# Substitutions in a helical minibinder against a PRD domain-containing protein

A phenylalanine, flanked along its helix by arginines, marks the site considered here on a PRD domain-containing protein from Eubacteriales. The binder was an 85-residue minibinder. No experiments informed this work: structures and binding effects alike were predicted by computation.

Target sequence: MVVLAFFVFFFRKKRGIWLGNFIVRRILNNNAFVSTDEQGQEIVVMGKGIVFQKSAGDRVPFARAEQVFQLSQENTSRFQELIARIPMNYMVLSEKIIQMAEDKLGKKLDESIYITITDHIYSAVQRYQNGLVIRNTMRWEIQRYYPDEYAVGLQAAQIIREALSVSFAEDEAAFMALHFVNAETGIEIGQMYEVTELIHAICDLVHQHFQMDFDTTSMAYYRFLTHVKFFAQRLMLGTYYEDDDSELLDAVRSKHPEAYACTQKIAAYIAKTRGQKLGEEEELYLTVHIARVAKS

Starting binder sequence: MSLRALASQISVAMRALRRADRDDDVSKDVIDMHADRLRNLLFVFFVKAKQENNPEALRLYHRVKRTFRSFVKRVLEDDEDDDDQ

Folding the sequences together gives this model.
């Protein structure tokens, strides 16, 4: 979305058939203004000193833009407010971090991350420069259950160090990881303790039922953990049940009775601690994944 | 995320799953990862379609889910093969 809008404007320029200008709708700061695209949707145009001697209604050549952002209508107001109050270099830095994160994770991140991670980085740098250290109380759980996002968080901290001479503690990698998880899943950062506790409880129940230790470096564990993380995400969204899958569940129960017994322990735990009843589809998939990890 | 954006992601995930399933060189683990992603996207889509009371979205959900359920049944049959090398 954001990257696409940037490509559209540069592609028009390179083809030599577009000698157009942005029309300034509203100035945000010395380096940014609001304009519109051809469909009348708001865009944010950024460049060093781009609004020098400009006012609303004035024209700015496309060539002057260093970055062009177009967020959904839901996020446009929040994004413009952020841009108005932070230095432009933080948005440049955030774009670099987000691109690196998407490449490493192999996933598109929700556009809201342009707002949330930028605001976080700005605040984190301000705290660092004032000598304040804030610990992440979930750092161990994030490292354990979200190792890919944590690793990307360490790389993000290195990018910030190189750009701004700020040497963050490892707790900052955990904070960065929470923003990546939020942009991947929609799980609010405030819910992350509950999510990691649930993942841990499920892993413990499997461990106890089969008297097995997970090899946390194995593909089998990675696959199982990936499924449990999706399952936990669905539980956070609440209980929505469709028609049952009783014929498939019956087949899985007959084939994998010990894995089904473990699933029943997990279902009982969730009913007791969360008041949620698992649907037959959830029991089906959980049984299949437990059977697979226990077989390995 | 909007129903429209979710539908686009489901479409991409469906194509990725079908491509992986057709490729004999792709491991079962990779196929399973695509399936898990698609199933999760379908659930998120369903929740939002119910919250918005959108019958067209619910019809799309059921169509895609029927196709996906057939795929799961085949995966379960593959797991029963004790002769794998």
């Amino acid at each position: 979305m954001v990257v696409l809008a940037f490509f559209v404007f540069f592609f028009r320029k390179k083809r030599g058939i577009w000698l157009g200008n942005f029309i300034v709708r509203r100035i945000l700061n010395n380096n940014a203004f609001v304009s519109t695209d051809e469909q009348g949707q708001e865009i944010v145009v950024m460049g060093k000193g781009i609004v020098f001697q400009k006012s609303a209604g004035d024209r700015v050549p496309f060539a002057r833009a260093e970055q062009v952002f177009q967020l959904s209508q839901e996020n446009t107001s929040r994004f413009q407010e952020l841009i108005a109050r932070i230095p432009m270099n933080y948005m440049v830095l955030s774009e670099k971090i987000i691109q690196m994160a998407e490449d490493k994770l192999g996933k598109k991140l929700d556009e809201s991350i342009y707002i949330t991670i930028t605001d976080h980085i700005y605040s984190a740098v301000q705290r660092y420069q004032n000598g304040l250290v804030i610990r992440n109380t979930m750092r161990w759980e994030i490292q354990r259950y979200y190792p890919d996002e944590y690793a990307v968080g360490l790389q993000a901290a290195q990018i910030i160090r190189e750009a701004l001479s700020v040497s963050f503690a490892e707790d900052e990698a955990a904070f960065m990881a929470l923003h990546f998880v939020n942009a991947e899943t929609g799980i609010e950062i405030g819910q992350m303790y509950e999510v990691t506790e649930l993942i841990h409880a499920i892993c413990d129940l499997v461990h106890q039922h089969f008297q097995m230790d997970f090899d946390t470096t194995s593909m089998a564990y990675y696959r199982f953990l990936t499924h449990v993380k999706f399952f936990a995400q669905r539980l956070m969204l609440g209980t929505y049940y469709e028609d049952d899958d009783s014929e498939l569940l019956d087949a899985v129960r007959s084939k994998h009775p010990e894995a089904y017994a473990c699933t029943q322990k997990i279902a009982a735990y969730i009913a007791k601690t969360r008041g949620q009843k698992l649907g037959e589809e959830e029991e089906l998939y959980l049984t299949v994944h437990i059977a697979r990890v226990a077989k390995s | 995320m909007s129903l429209r954006a979710l539908a686009s992601q489901i479409s991409v995930a469906m194509r990725a799953l079908r491509r992986a399933d057709r490729d004999d060189d792709v491991s079962k683990d990779v196929i399973d990862m695509h399936a898990d992603r698609l199933r999760n996207l379908l659930f998120v889509f369903f929740v939002k379609a119910k919250q918005e009371n959108n019958p067209e979205a619910l019809r799309l959900y059921h169509r895609v889910k029927r196709t996906f359920r057939s795929f799961v049944k085949r995966v379960l049959e593959d797991d029963e093969d004790d002769d794998d090398q």

In the starting model, binder helix 2 lay across that phenylalanine, Phe230, and the target's Arg223 and Arg234. Helix 3 met a neighboring target surface that included Leu248, Lys255 and Tyr285. Each trial made one substitution in the baseline, meaning the best design up to that point.

## Trial 1: Arg69Leu

Arg69, on binder helix 3, formed a salt bridge with target Asp245 and rested against Leu248. With leucine in its place, computed binding went down.

Leu69 only grazed target Tyr285, and binder Leu76 lost its contact with target Val252. Removing a positive charge beside an acidic target loop was the likely cost. The starting design remained the baseline.

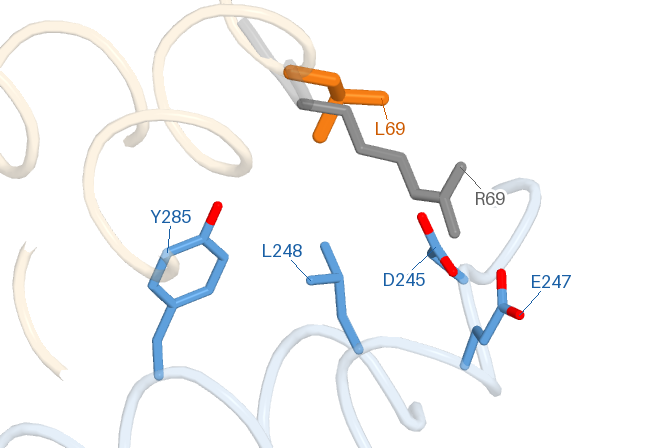
Arg69Leu is shown near target Asp245, Glu247, Leu248 and Tyr285, with the old side chain in gray, the new one in orange and target residues in blue. Each close-up shows one of several predicted models, with close polar atoms joined by dashes; the text follows the consensus of the predictions, so the two can differ.

## Trial 2: Glu80Gly

Farther along helix 3, Glu80 leaned on target Lys255. Replacing it with glycine left predicted binding essentially unchanged.

Gly80 kept only a faint contact with the lysine, which suggested that the glutamate side chain had contributed little. The substitution was not kept.

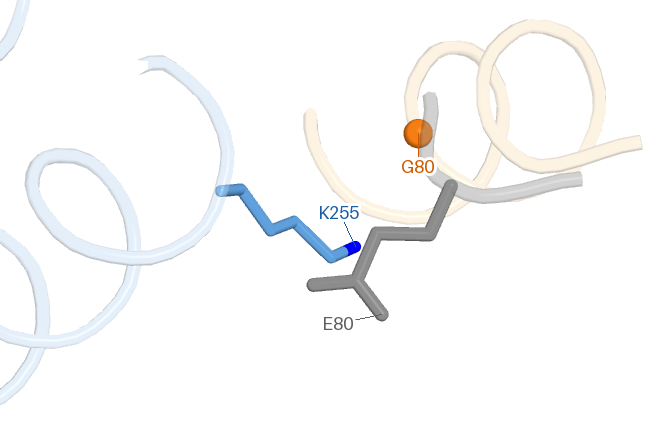
Glu80Gly is shown beside target Lys255.

## Trial 3: Arg69Lys

Lysine replaced binder Arg69, the residue that touched target Asp245 and Leu248. The design ranked better and became the baseline.

Lys69 gave up the salt bridge and merely brushed target Asp243, Asp244 and Glu281, while binder Glu80 gained a backbone hydrogen bond to target Lys255. Taken with the leucine result, this suggested that a positive charge suited the acidic surroundings even without a fixed partner. The light contacts of Lys69 did not themselves explain its advantage over arginine.

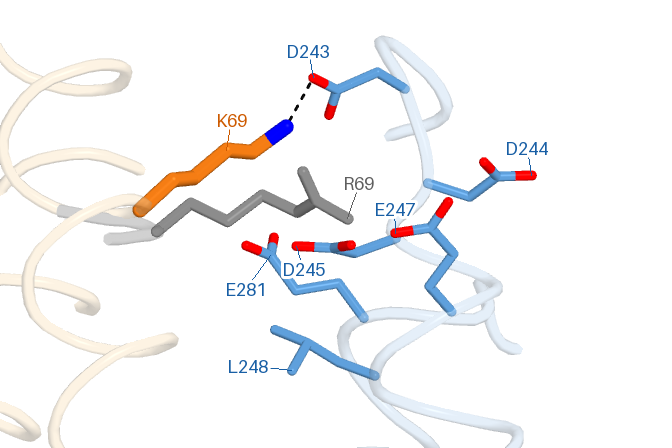
Arg69Lys is shown with target Asp243, Asp244, Asp245, Glu247, Leu248 and Glu281.

## Trial 4: Asp36Thr

In the new baseline, Asp36 on binder helix 2 hydrogen-bonded to target His227 and sat against both that ring and Phe230. The threonine variant came out behind in the prediction and was set aside.

Thr36 still touched Phe230 but no longer engaged His227. Binder Arg39 also lost its salt bridge to target Glu281, although binder Asp32 gained contact with target Arg223. The short, branched threonine probably could not place an oxygen where the carboxylate had met the histidine.

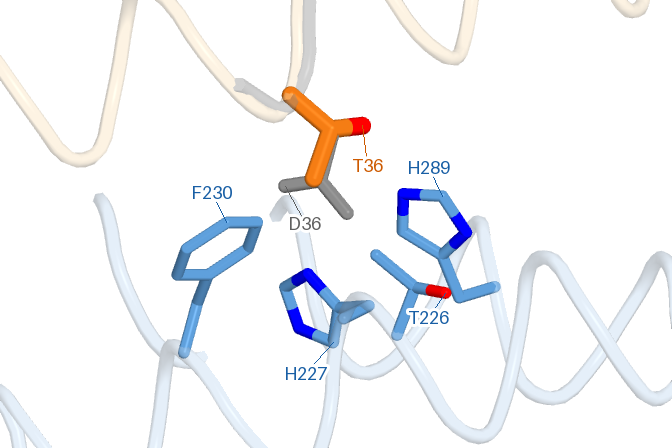
Asp36Thr is shown with target Thr226, His227, Phe230 and His289.

## Trial 5: Arg39Phe

Binder Arg39, on helix 2, formed salt bridges with target Glu281 and Glu282 and lay against Tyr285, close to the like charge of target Arg234. Substituting phenylalanine sharply reduced predicted binding.

The variant could not be placed reliably on the target, so its contacts were unknown. Pairing with the glutamates apparently mattered more than any repulsion from Arg234, and an aromatic ring could not supply it. Arg39 stayed.

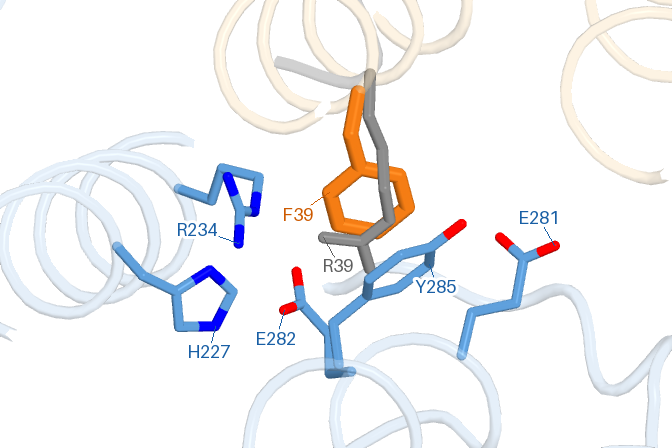
Arg39Phe is shown with target His227, Arg234, Glu281, Glu282 and Tyr285.

## Trial 6: Asp36Asn

Binder Asp36, the partner of target His227 and Phe230, was changed to its amide counterpart, asparagine. This design ranked far worse, and the baseline stood.

No dependable binding arrangement emerged. Asparagine has nearly the shape of aspartate but is neutral, with a hydrogen-bond donor in place of one acceptor. Since threonine had also fallen behind, the position seemed to need the carboxylate itself.

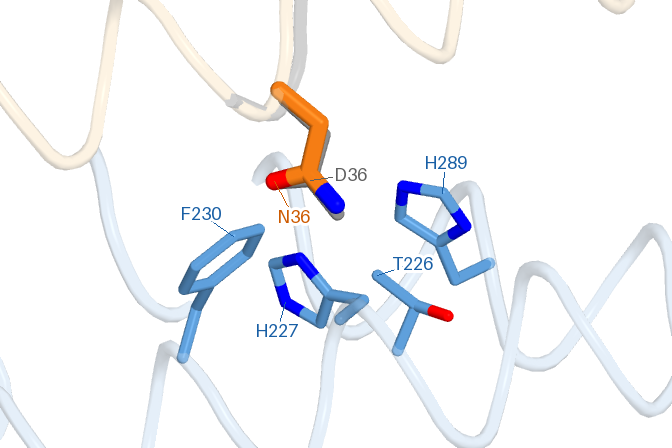
Asp36Asn is shown among target Thr226, His227, Phe230 and His289.

## Trial 7: Lys69Ala

Binder Lys69, in light contact with target Asp243, Asp244 and Glu281, was trimmed to alanine. Computed binding went down steeply.

The binder shifted on the target, leaving Ala69 just within reach of target Glu247 and Leu248. Binder Arg39 lost its salt bridges to the target glutamates, and binder Asp36 no longer rested on target His227. New contacts, including binder Arg39 with His227 and binder Phe46 with target Tyr241, did not compensate.

Both uncharged replacements at position 69 had thus fared poorly, so a positive charge there may have helped orient the whole binder through longer-range attraction. Lysine was retained.

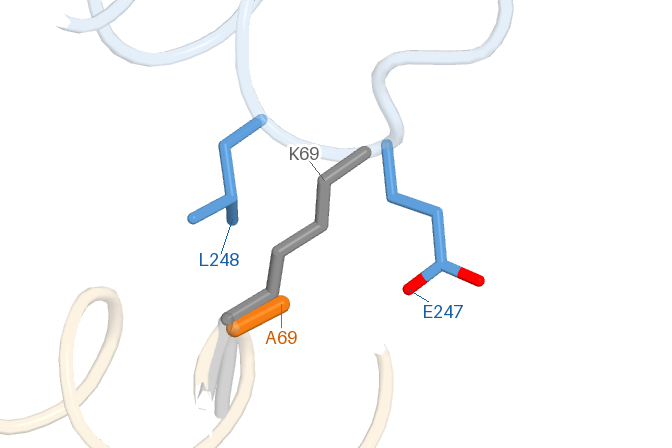
Lys69Ala is shown near target Glu247 and Leu248, with the old binder superimposed on the new pose.

## Trial 8: Phe43Ile

On binder helix 2, Phe43 nestled against target Arg234, Leu237 and Tyr240. Isoleucine at this position came out far behind in the prediction and was dropped.

Ile43 touched target Arg234 and Tyr241 but missed Leu237 and Tyr240. Elsewhere, binder Asp36 lost its hold on target His227, and binder Asp29 stopped packing against target Arg223. The broad, flat ring probably spanned this patch and seated the helix in a way that a smaller, branched side chain could not.

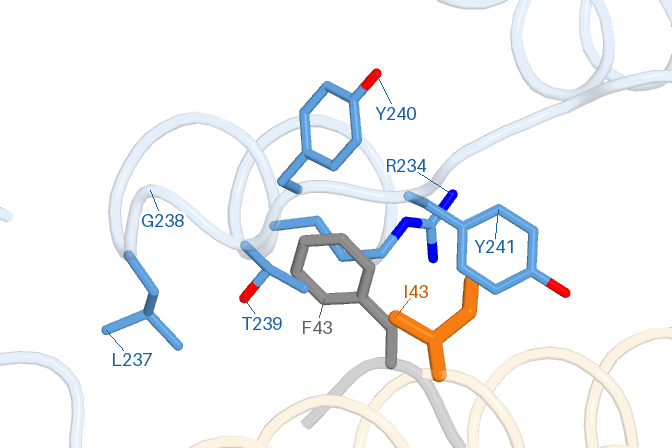
Phe43Ile is shown with target Arg234 and the stretch from Leu237 to Tyr241.

## Trial 9: Asn40Asp

Binder Asn40, also on helix 2, lay against target Phe230 and hydrogen-bonded to Gln233 and Arg234. When it became aspartate, predicted binding was greatly reduced.

The modelled complex was too uncertain to interpret. An acid might look attractive beside Arg234, but aspartate lacks the amide's hydrogen-bond donor, and partly burying its charge against Phe230 may have been costly. The baseline did not change.

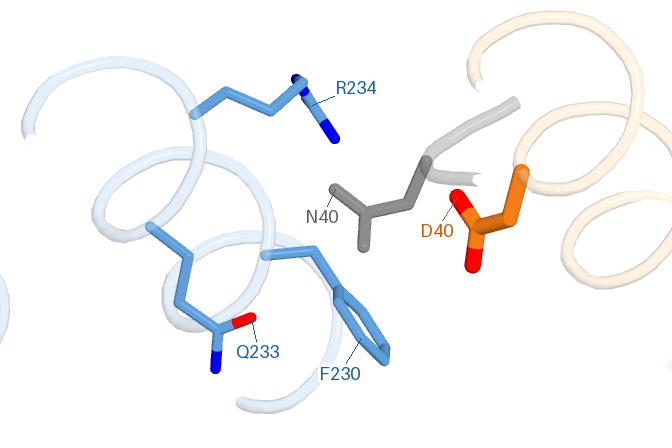
Asn40Asp is shown with target Phe230, Gln233 and Arg234.

## Trial 10: Asn40His

The same Asn40, with its contacts to target Phe230, Gln233 and Arg234, was changed to histidine. Computed binding went up by a large margin, and this substitution joined Arg69Lys in the baseline.

His40 preserved the hydrogen bonds and the Phe230 contact while adding packing against Gln233. Binder Arg37 also settled onto Phe230. Histidine can donate and accept hydrogen bonds while remaining neutral, as asparagine can and charged aspartate cannot, and its ring probably filled the space more fully.

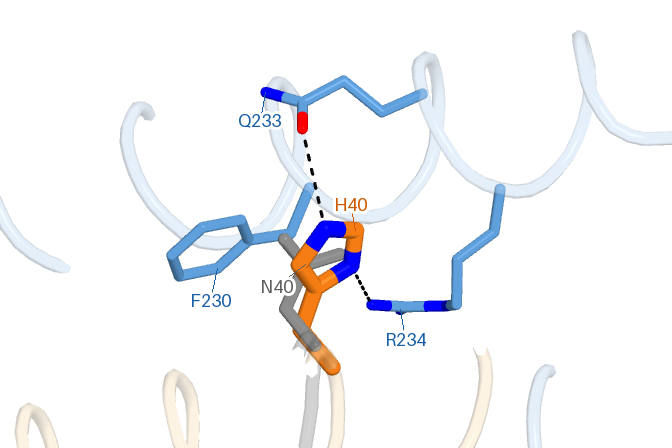
Asn40His is shown beside target Phe230, Gln233 and Arg234.

## Trial 11: Asp83Asn

Near the end of binder helix 3, Asp83 made salt bridges with target Lys255 and Lys295. The asparagine variant ranked about level with the baseline and was not adopted.

Asn83 lost those bridges and only skimmed Lys255. Ion pairs near a chain end are often mobile and exposed to water, which may explain why these counted for so little.

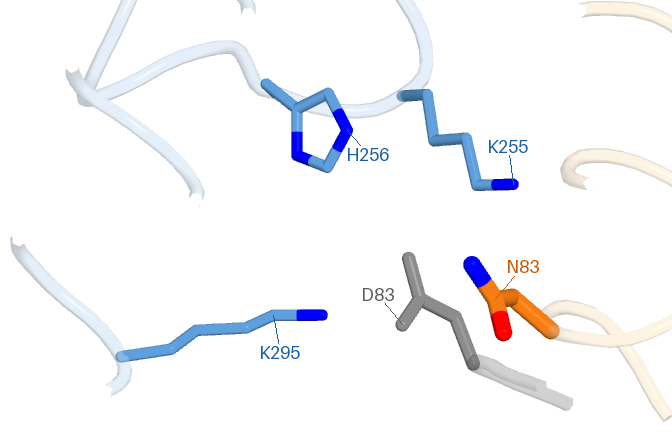
Asp83Asn is shown with target Lys255, His256 and Lys295.

## Trial 12: Glu80Asp

Binder Glu80, which touched target Lys255 and made a backbone hydrogen bond to it, was shortened to aspartate. Computed binding hardly moved.

Asp80 reproduced the same interactions. As with glycine earlier, the result implied that side-chain length mattered little here. The baseline kept glutamate.

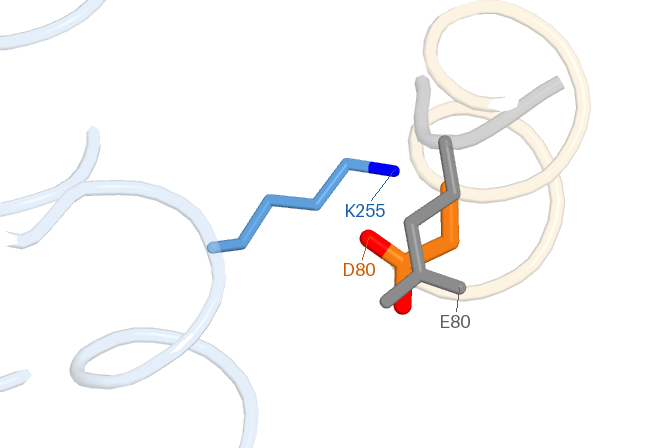
Glu80Asp is shown next to target Lys255.

## Trial 13: Asp32Gln

Asp32, on binder helix 2, formed salt bridges with target Arg223 and Arg292. With glutamine there, the design ranked worse and was not carried forward.

Gln32 reached the same arginines through hydrogen bonds alone. Binder Asp36 exchanged target His227 for His289, binder Asp29 gained a salt bridge to Arg292, and binder Asp83 lost its packing against target Lys255. A negative charge between the arginines was probably preferable, although the disturbance at Asp36 may also have contributed.

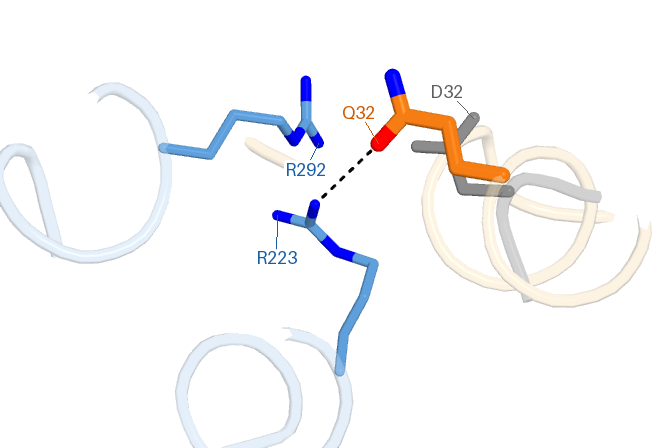
Asp32Gln is shown with target Arg223 and Arg292.

## Trial 14: Val75Ile

Val75, on binder helix 3, had no persistent contact with the target. Enlarging it to isoleucine made no clear difference to predicted binding.

Ile75 likewise found no lasting partner, the likely reason that the extra carbon had so little effect. Binder Asp84 gained a salt bridge to target Lys255 without evident benefit, and valine was kept.

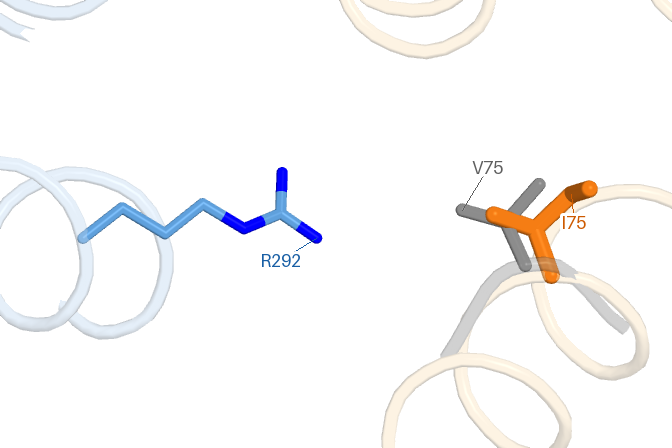
Val75Ile is shown with target Arg292.

## The resulting design

The best design carried Arg69Lys and Asn40His. It ranked far better than the start, and its interface was predicted with confidence.

Final binder sequence: MSLRALASQISVAMRALRRADRDDDVSKDVIDMHADRLRHLLFVFFVKAKQENNPEALRLYHRVKRTFKSFVKRVLEDDEDDDDQ

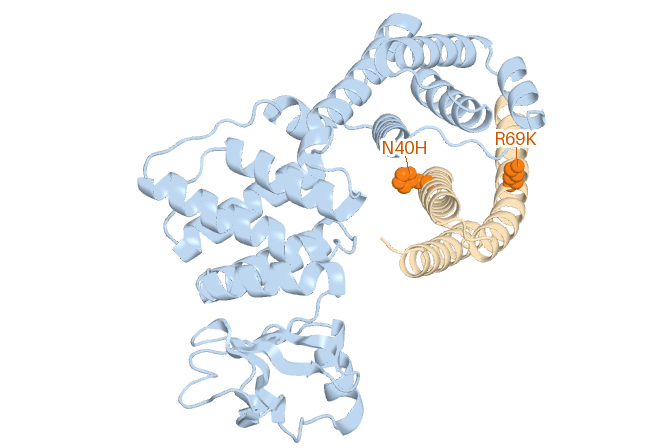
The whole final complex is shown with the target in pale blue, the binder in pale orange and the side chains from Asn40His and Arg69Lys as orange spheres.

## What this target wants from a binder

The predictions favored an interface carried by binder helix 2, with charges matched to the target. They preferred aspartate at binder position 32 between target Arg223 and Arg292, aspartate at 36 against target His227, and arginine at 39 facing target Glu281 and Glu282. Position 40 did best with histidine, a polar ring that packed against target Phe230 and hydrogen-bonded to Gln233 and Arg234. At 43, they favored an aromatic ring reaching target Leu237 and Tyr240.

On helix 3, the predictions favored a positive residue at 69 near the target's acidic loop, with lysine ahead of arginine. Positions 75, 80 and 83 tolerated the substitutions tried but gained nothing from them. By the same predictions, the changes to avoid were removing the charge at 32, 36, 39 or 69, placing an acid at 40, and trading the ring at 43 for a smaller, branched side chain.